The target is the phasin protein of Insolitispirillum peregrinum.

Target sequence: MSDIDLQDLSKAELIALIQRNIPFFRPTHLLEVRINTLERKATAAFDAYVCASKRSRDAAQPLQQAWAAFRSEGSPAALETATKKQLEWDTAHTEANKHYAQYTRLENAAHQLRTKLLTL

Starting minibinder: SSKIEIAKELISIMLKMQNRVMKKIMKAAEDDESPDDLEEILEIVWERNSDYAESALELLKEED

The predicted pose of the binder on its target:
């Protein structure tokens, strides 16, 4: 909420400004703002989980193929490729788990505040 | 008149307090932290801003 230049407002405009703002002082409104922020962050975390989970699943077959090639050839180049593919899978898998944990934590926090909102 | 200027000052305080509280609530949610006395803080803000608003309204309506 930005500062408003009050110098140019009429008496009627000042009264209307006060009355328009009173509802925003309520604790229920302030809790709703916090809940909405948490839910927005939870949605972002879930979307990130979906993306990382997809990358992990998409990396599975190339990873299998790279290790098969290394077992067949035994070359340093095949080992390097398999190692890079393993890192790609591990990274996506770890990121997916991290994002899902964050999603769960944020949803639980929002739920706890929604329960409190019912007591006001 | 001086009543209008006092009312403007009360309105300014009211709006600044609301903005500060909103920023704190949003920052706490972004940091995944909750102030220990959030409920008490919200009630104090409600009472004080309501007092500022009512005082300003009375001053503005006393004219004439």
């Amino acid at each position: 909420m930005s500062d408003i230049d009050l110098q140019d407002l009429s008496k009627a405009e000042l009264i209307a400004l006060i009355q328009r703002n009173i509802p925003f002082f309520r604790p229920t409104h302030l809790l709703e703002v916090r809940i909405n922020t948490l839910e927005r962050k939870a949605t972002a975390a879930f979307d990130a989980y979906v993306c990382a989970s997809k990358r992990s699943r998409d990396a599975a077959q190339p990873l299998q193929q790279a290790w098969a090639a290394f077992r067949s050839e035994g070359s340093p180049a095949a080992l390097e490729t398999a190692t890079k593919k393993q890192l790609e899978w591990d990274t996506a898998h770890t990121e997916a788990n991290k994002h899902y944990a964050q999603y769960t934590r944020l949803e639980n926090a929002a739920h706890q505040l929604r329960t409190k909102l019912l007591t006001l | 008149s001086s009543k209008i200027e006092i009312a403007k000052e009360l309105i300014s305080i009211m709006l600044k307090m609301q903005n500060r509280v909103m920023k704190k609530i949003m920052k706490a949610a972004e940091d995944d932290e909750s102030p220990d006395d959030l409920e008490e803080i919200l009630e104090i803000v409600w009472e004080r801003n309501s007092d500022y608003a009512e005082s300003a309204l009375e001053l503005l309506k006393e004219e004439d």

All structures and effects described here come from computation, not from experiment.

The first variant changes binder Leu38 to Asn, and predicted binding is essentially unchanged. In the second helix, the leucine only grazes target Leu31 and Arg34. Asparagine makes no lasting contact, while binder Pro35 gains packing against target Leu113. There seems to be little to lose here, and the starting sequence remains the working design.

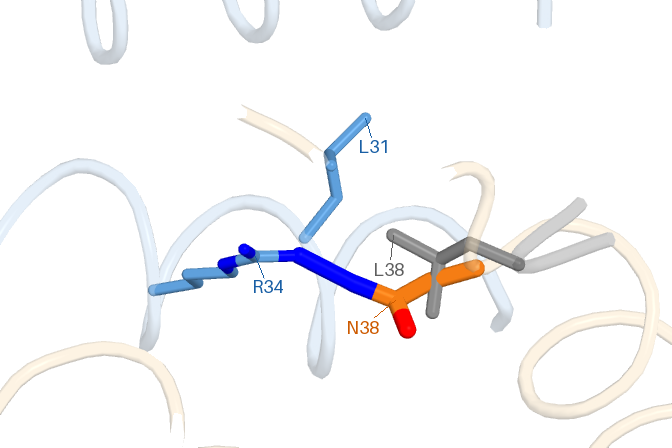
Leu38 to Asn near target Leu31 and Arg34, with the old side chain in gray, the new one in orange and target residues in blue. These views use one predicted model apiece and draw its polar contacts as dashes; the text follows the consensus of the predictions, so the two can differ.

Changing Ala29 to Val gives a poorer predicted binder. This alanine, in the loop between the binder's helices, rests against target Arg34 and Thr37 and forms a backbone hydrogen bond to Lys41. The variant cannot be placed reliably on the target, perhaps because a branched side chain crowds this close approach. Alanine stays.

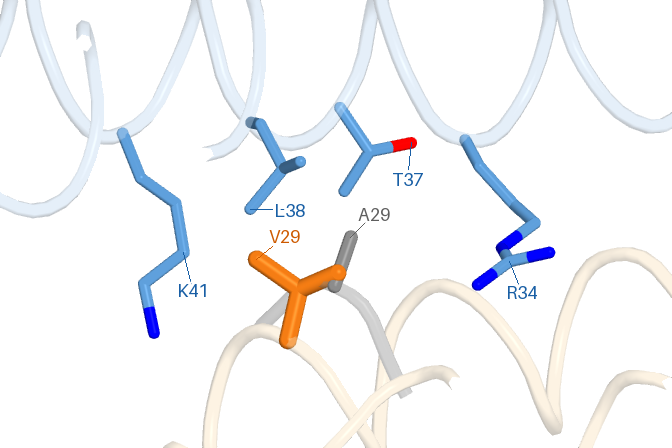
Ala29 to Val, with target Arg34, Thr37, Leu38 and Lys41.

With Asn49 to His, predicted affinity falls. The asparagine packs from the second helix against target Phe25. Histidine could in principle stack on that ring, but the model finds no convincing binding mode, so its extra bulk may be hard to accommodate. Asparagine is kept.

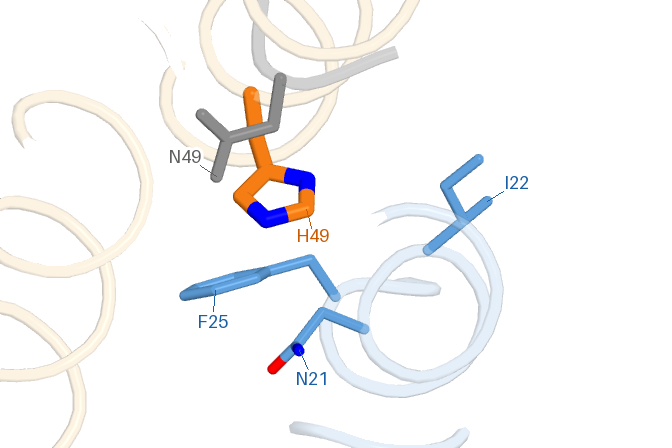
Asn49 to His, with target Asn21, Ile22 and Phe25.

The modelled interface deteriorates on changing Met22 to Ala. Methionine reaches from the first helix to target Val33, a hydrophobic contact that a lone methyl group probably cannot maintain. The variant's position on the target is uncertain, and methionine is retained.

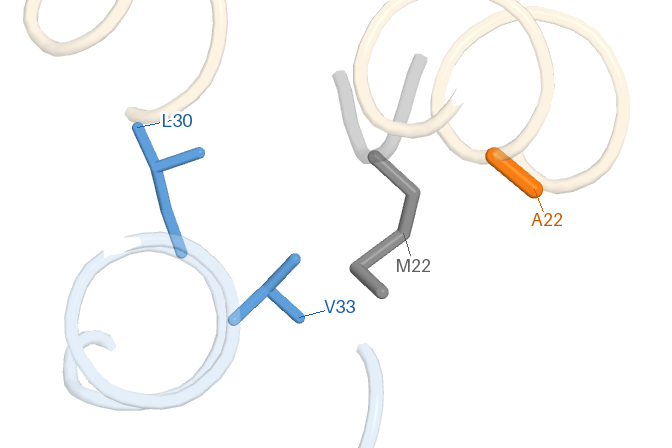
Met22 to Ala, with target Leu30 and Val33.

Asp31 to Ser reduces predicted binding and leaves no dependable model of the complex. This loop aspartate only brushes target Lys41, so direct contacts hardly explain the result. Its charge may attract the lysine from a distance or help shape the loop. The substitution is dropped.

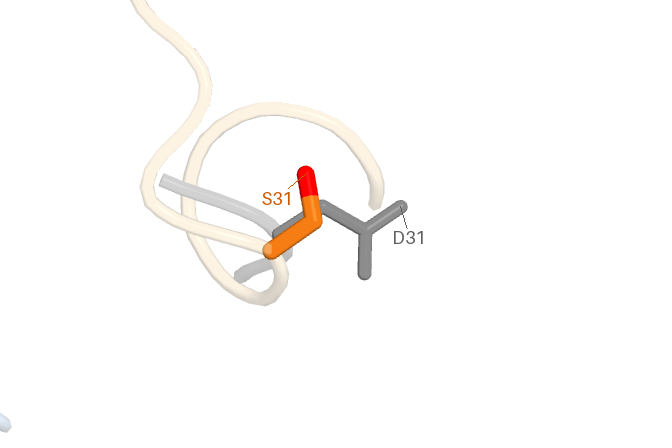
Asp31 to Ser, with no target residue close enough to be drawn.

Next comes Ala29 to Gln, and predicted binding is weaker. Alanine's contacts with target Arg34, Thr37 and Lys41 again give way to an uncertain placement. Since both a branched hydrophobe and a flexible polar residue fare worse, size is the likely constraint, and alanine remains.

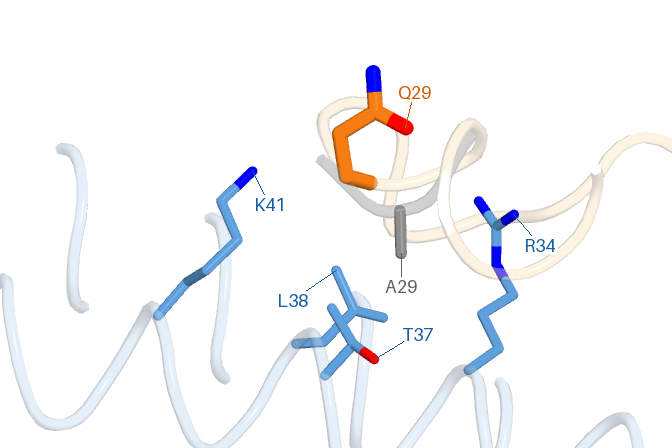
Ala29 to Gln, laid onto the earlier design's pose, with target Arg34, Thr37, Leu38 and Lys41.

Pairing Lys23 to Arg with Ser34 to Asp yields a better predicted binder. Neither residue at position 23, in the first helix, holds a contact with the target, and both at loop position 34 merely skim target Arg34. The contacts therefore do not explain the gain. Aspartate might complement the arginine's charge or stabilize the start of the second helix, but neither substitution can be credited alone. Both enter the working design.

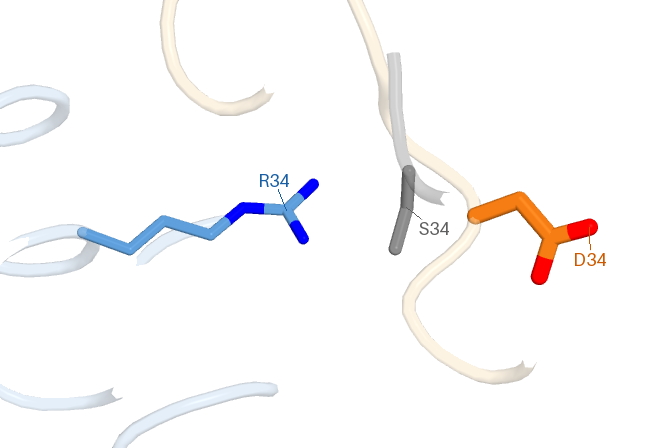
Ser34 to Asp, with target Arg34.

Ile25 to Gln leaves predicted affinity about level. Near the end of the first helix, isoleucine packs against target Leu30 and Arg34. Glutamine gives up that packing and shows a backbone hydrogen bond to Arg34, which may compensate. The working design keeps isoleucine.

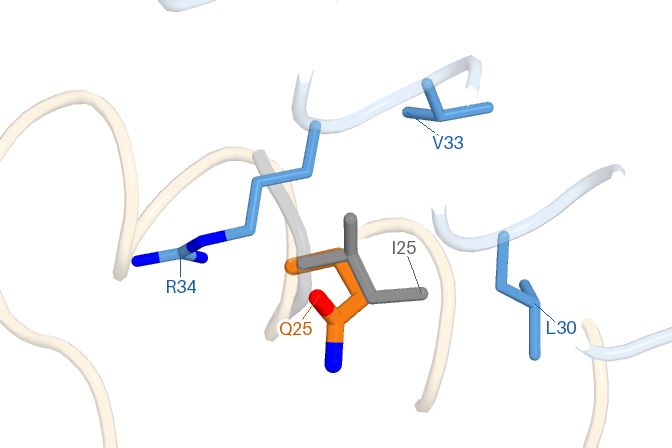
Ile25 to Gln, with target Leu30, Val33 and Arg34.

When Met22 to Phe is combined with Leu38 to Tyr, predicted affinity falls sharply. In the working design, the methionine contacts target Val33 and the leucine packs on target Arg34. With rigid rings at both positions, no reliable complex emerges. Crowding is plausible, but either ring could be responsible, and neither is kept.

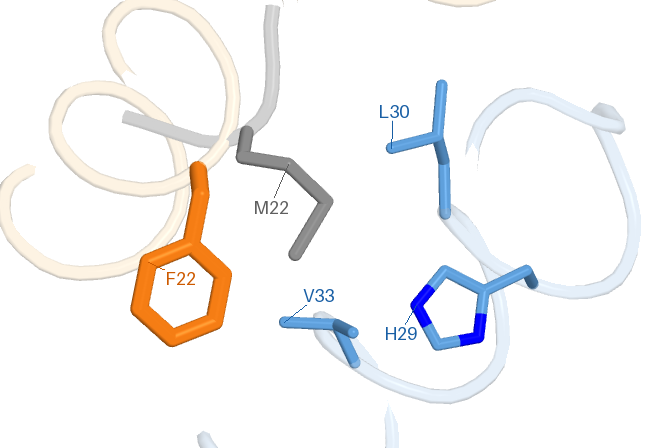
Met22 to Phe, with target His29, Leu30 and Val33.

Met14 to Lys makes a much poorer predicted binder. From the first helix, methionine lies against target Asn21 and Phe25. Lysine is similarly long but ends in a charge, which is probably costly to shield from water beside the aromatic ring. The binding mode becomes uncertain, and methionine stays.

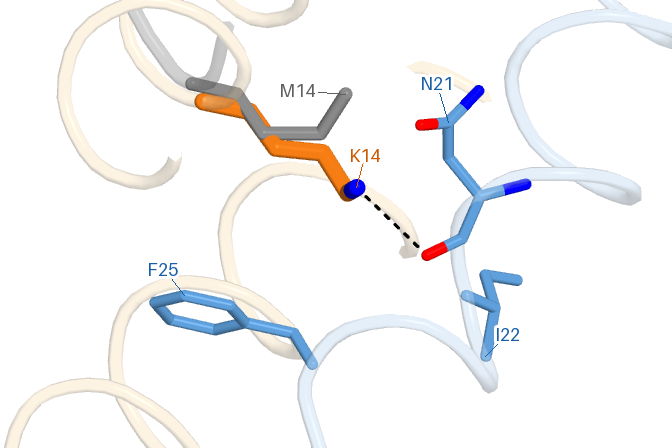
Met14 to Lys, with target Asn21, Ile22 and Phe25.

For Leu42 to Val together with Asn49 to Met, predicted binding is far weaker. Leu42, in the second helix, sits against target Pro27, Leu30 and Leu31, and Asn49 against Phe25. Valine is shorter and less suited to a helix, while methionine, like histidine earlier, is bulkier than asparagine. Either could matter, and the variant has no trustworthy placement to distinguish them. Both are discarded.

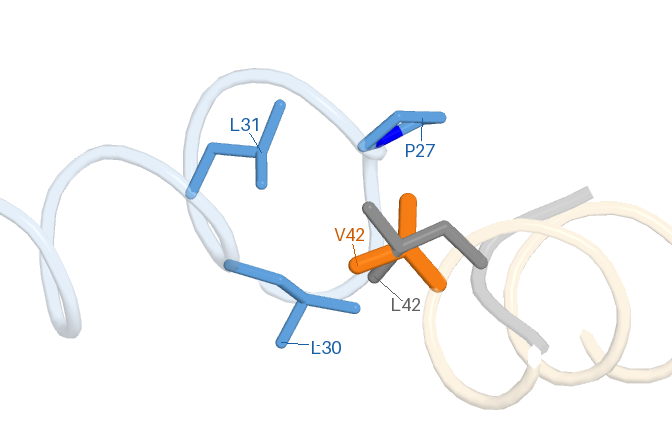
Leu42 to Val, with target Pro27, Leu30 and Leu31.

Changing Glu39 to Ala improves the modelled interface. The glutamate, in the second helix, forms a salt bridge with target Lys116, whereas alanine simply packs against it. Elsewhere, binder Glu33 gains a salt bridge with target Arg34, Ile25 reaches target Val33, and Pro35 meets target Gln112. Binder Ala29 loses its packing on target Thr37 and Leu38, as does Ala53 on target Ile22. The smaller side chain appears to let the binder settle differently, outweighing the lost ion pair. Ala39 is carried forward.

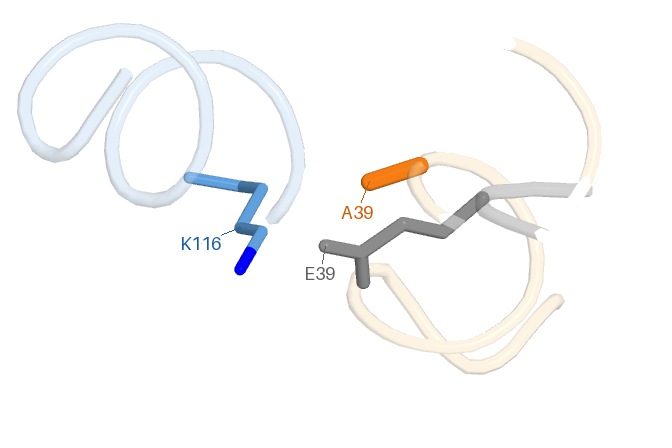
Glu39 to Ala, with target Lys116.

Glu33 to Ser plus Ser50 to Ala greatly reduces predicted binding. Serine cannot reproduce the loop's new salt bridge to target Arg34, while Ser50, in the second helix, has only marginal contact with target Phe25. The bridge is the likelier cause, though the substitutions are not separated and the variant's placement is unreliable. Neither is adopted.

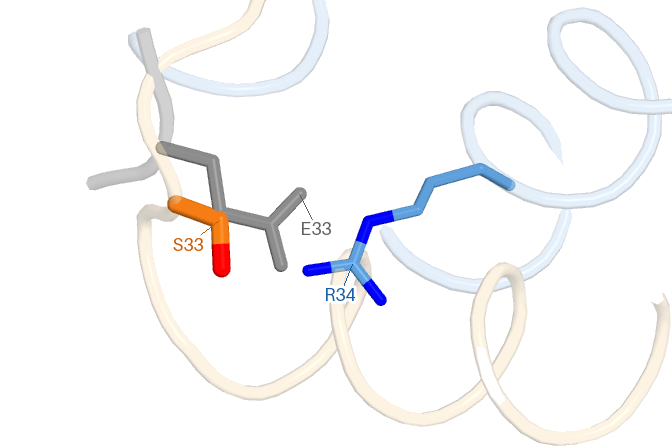
Glu33 to Ser, laid onto the earlier design's pose, with target Arg34.

With Pro35 to Glu, the modelled interface deteriorates markedly. At the start of the second helix, proline packs against target Gln112, Leu113 and Lys116. Glutamate instead forms a salt bridge with target Arg34 and a backbone hydrogen bond to Lys116. Binder Leu38 gains packing on that arginine, but Glu33 loses its bridge to it. One ion pair thus replaces another, while proline's packing and rigidity are lost, which probably explains the cost. Proline remains.

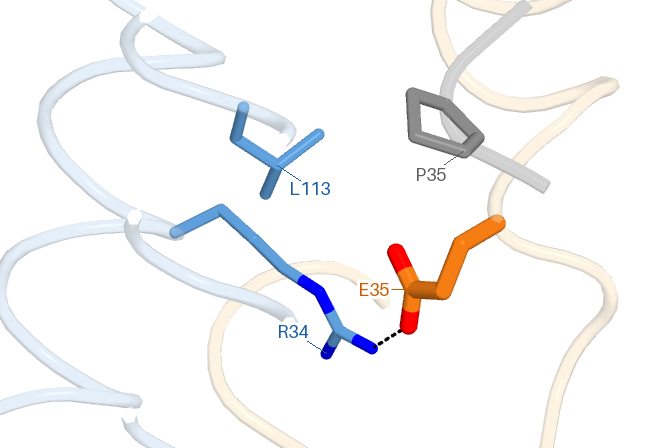
Pro35 to Glu, with the old binder laid onto the new pose, beside target Arg34 and Leu113.

After Ile25 to Val, predicted binding is about the same. Valine preserves isoleucine's packing on target Leu30, Val33 and Arg34 and its backbone hydrogen bond to Arg34, and binder Met22 gains contact with Leu30. The missing carbon seems dispensable, but the working design stays as it is.

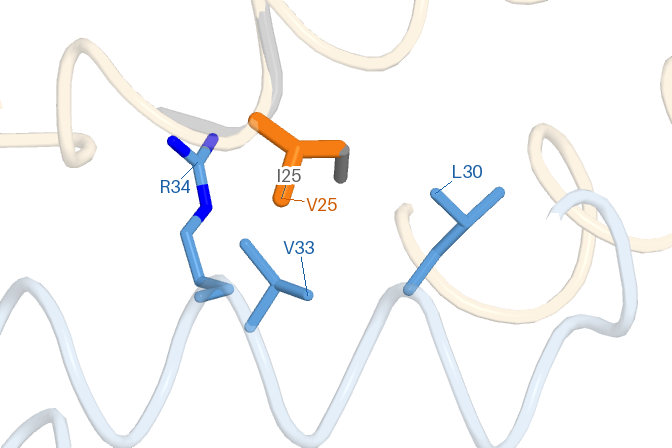
Ile25 to Val, with target Leu30, Val33 and Arg34.

Combining Ile25 to Val with Leu60 to Lys lowers predicted affinity steeply and leaves the binding mode unresolved. Because valine alone makes little difference, the lysine is the probable cause. Leu60, late in the second helix, packs against target Lys11, Leu14 and Ile15, with a backbone hydrogen bond to Lys11. A positive charge would face two hydrophobic residues and another positive charge. The pair is set aside.

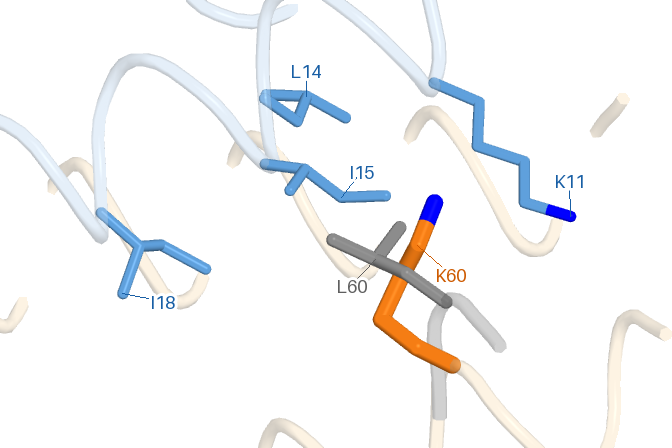
Leu60 to Lys, laid onto the earlier design's pose, with target Lys11, Leu14, Ile15 and Ile18.

Ile25 to Leu gives stronger predicted binding. Leucine keeps the same packing on target Leu30, Val33 and Arg34 and the same backbone hydrogen bond, while binder Ala53 regains contact with target Ile22. The local contacts do not explain the gain. Unlike isoleucine and valine, leucine branches away from the backbone, and unlike glutamine it is hydrophobic, so it may suit both the helix and the target surface. It joins the working design.

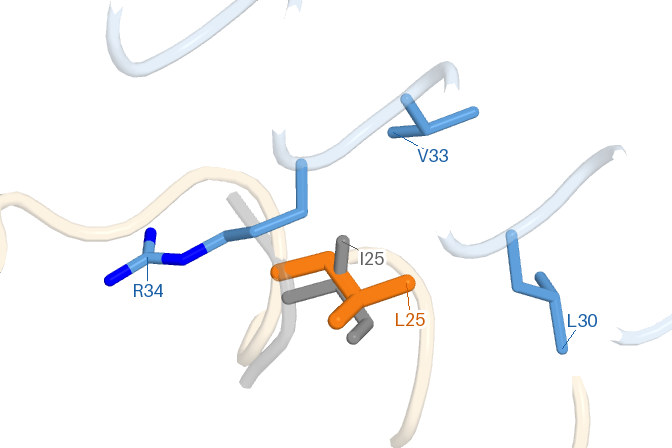
Ile25 to Leu, with target Leu30, Val33 and Arg34.

The best design carries Lys23 to Arg, Ile25 to Leu, Ser34 to Asp and Glu39 to Ala. It is a far better predicted binder than the starting sequence, and its interface is modelled with confidence.

Final sequence: SSKIEIAKELISIMLKMQNRVMRKLMKAAEDDEDPDDLAEILEIVWERNSDYAESALELLKEED

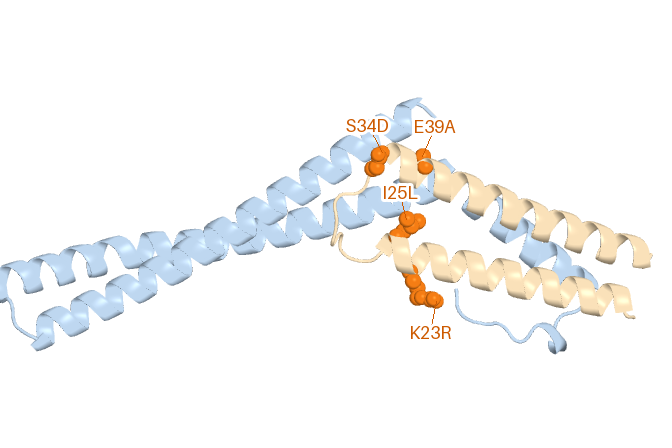
The final complex, with the target in pale blue, the binder in pale orange and side chains that differ from the start as orange spheres.

Against this target, the predictions favor hydrophobic packing along both binder helices. Binder Ile11, Leu57 and Leu60 cover the patch formed by target Leu6, Leu14, Ile15 and Ile18. Binder Met14, Gln18, Trp46 and Asn49 surround target Phe25, with Gln18 also hydrogen bonding to the backbone of target Phe24. Binder Val21, Met22, Leu25 and Leu42 meet the surface spanning target Pro27 to Arg34. Of these binder positions, 11, 18, 21, 46 and 57 are never varied, so their roles rest on modelled contacts alone.

In and around the loop, the predictions favor a small residue at binder position 29, aspartate at 31, and probably glutamate at 33 to pair with target Arg34. Proline at 35 and alanine at 39 suit the surface around target Leu113 and Lys116, while Arg23 and Asp34 are supported only as a pair. Position 25 tolerates several side chains but does best with leucine. The models argue against lysine at 14 and probably 60, shortening Met22, enlarging Ala29 or Asn49, and trading the packing of Pro35 for a salt bridge.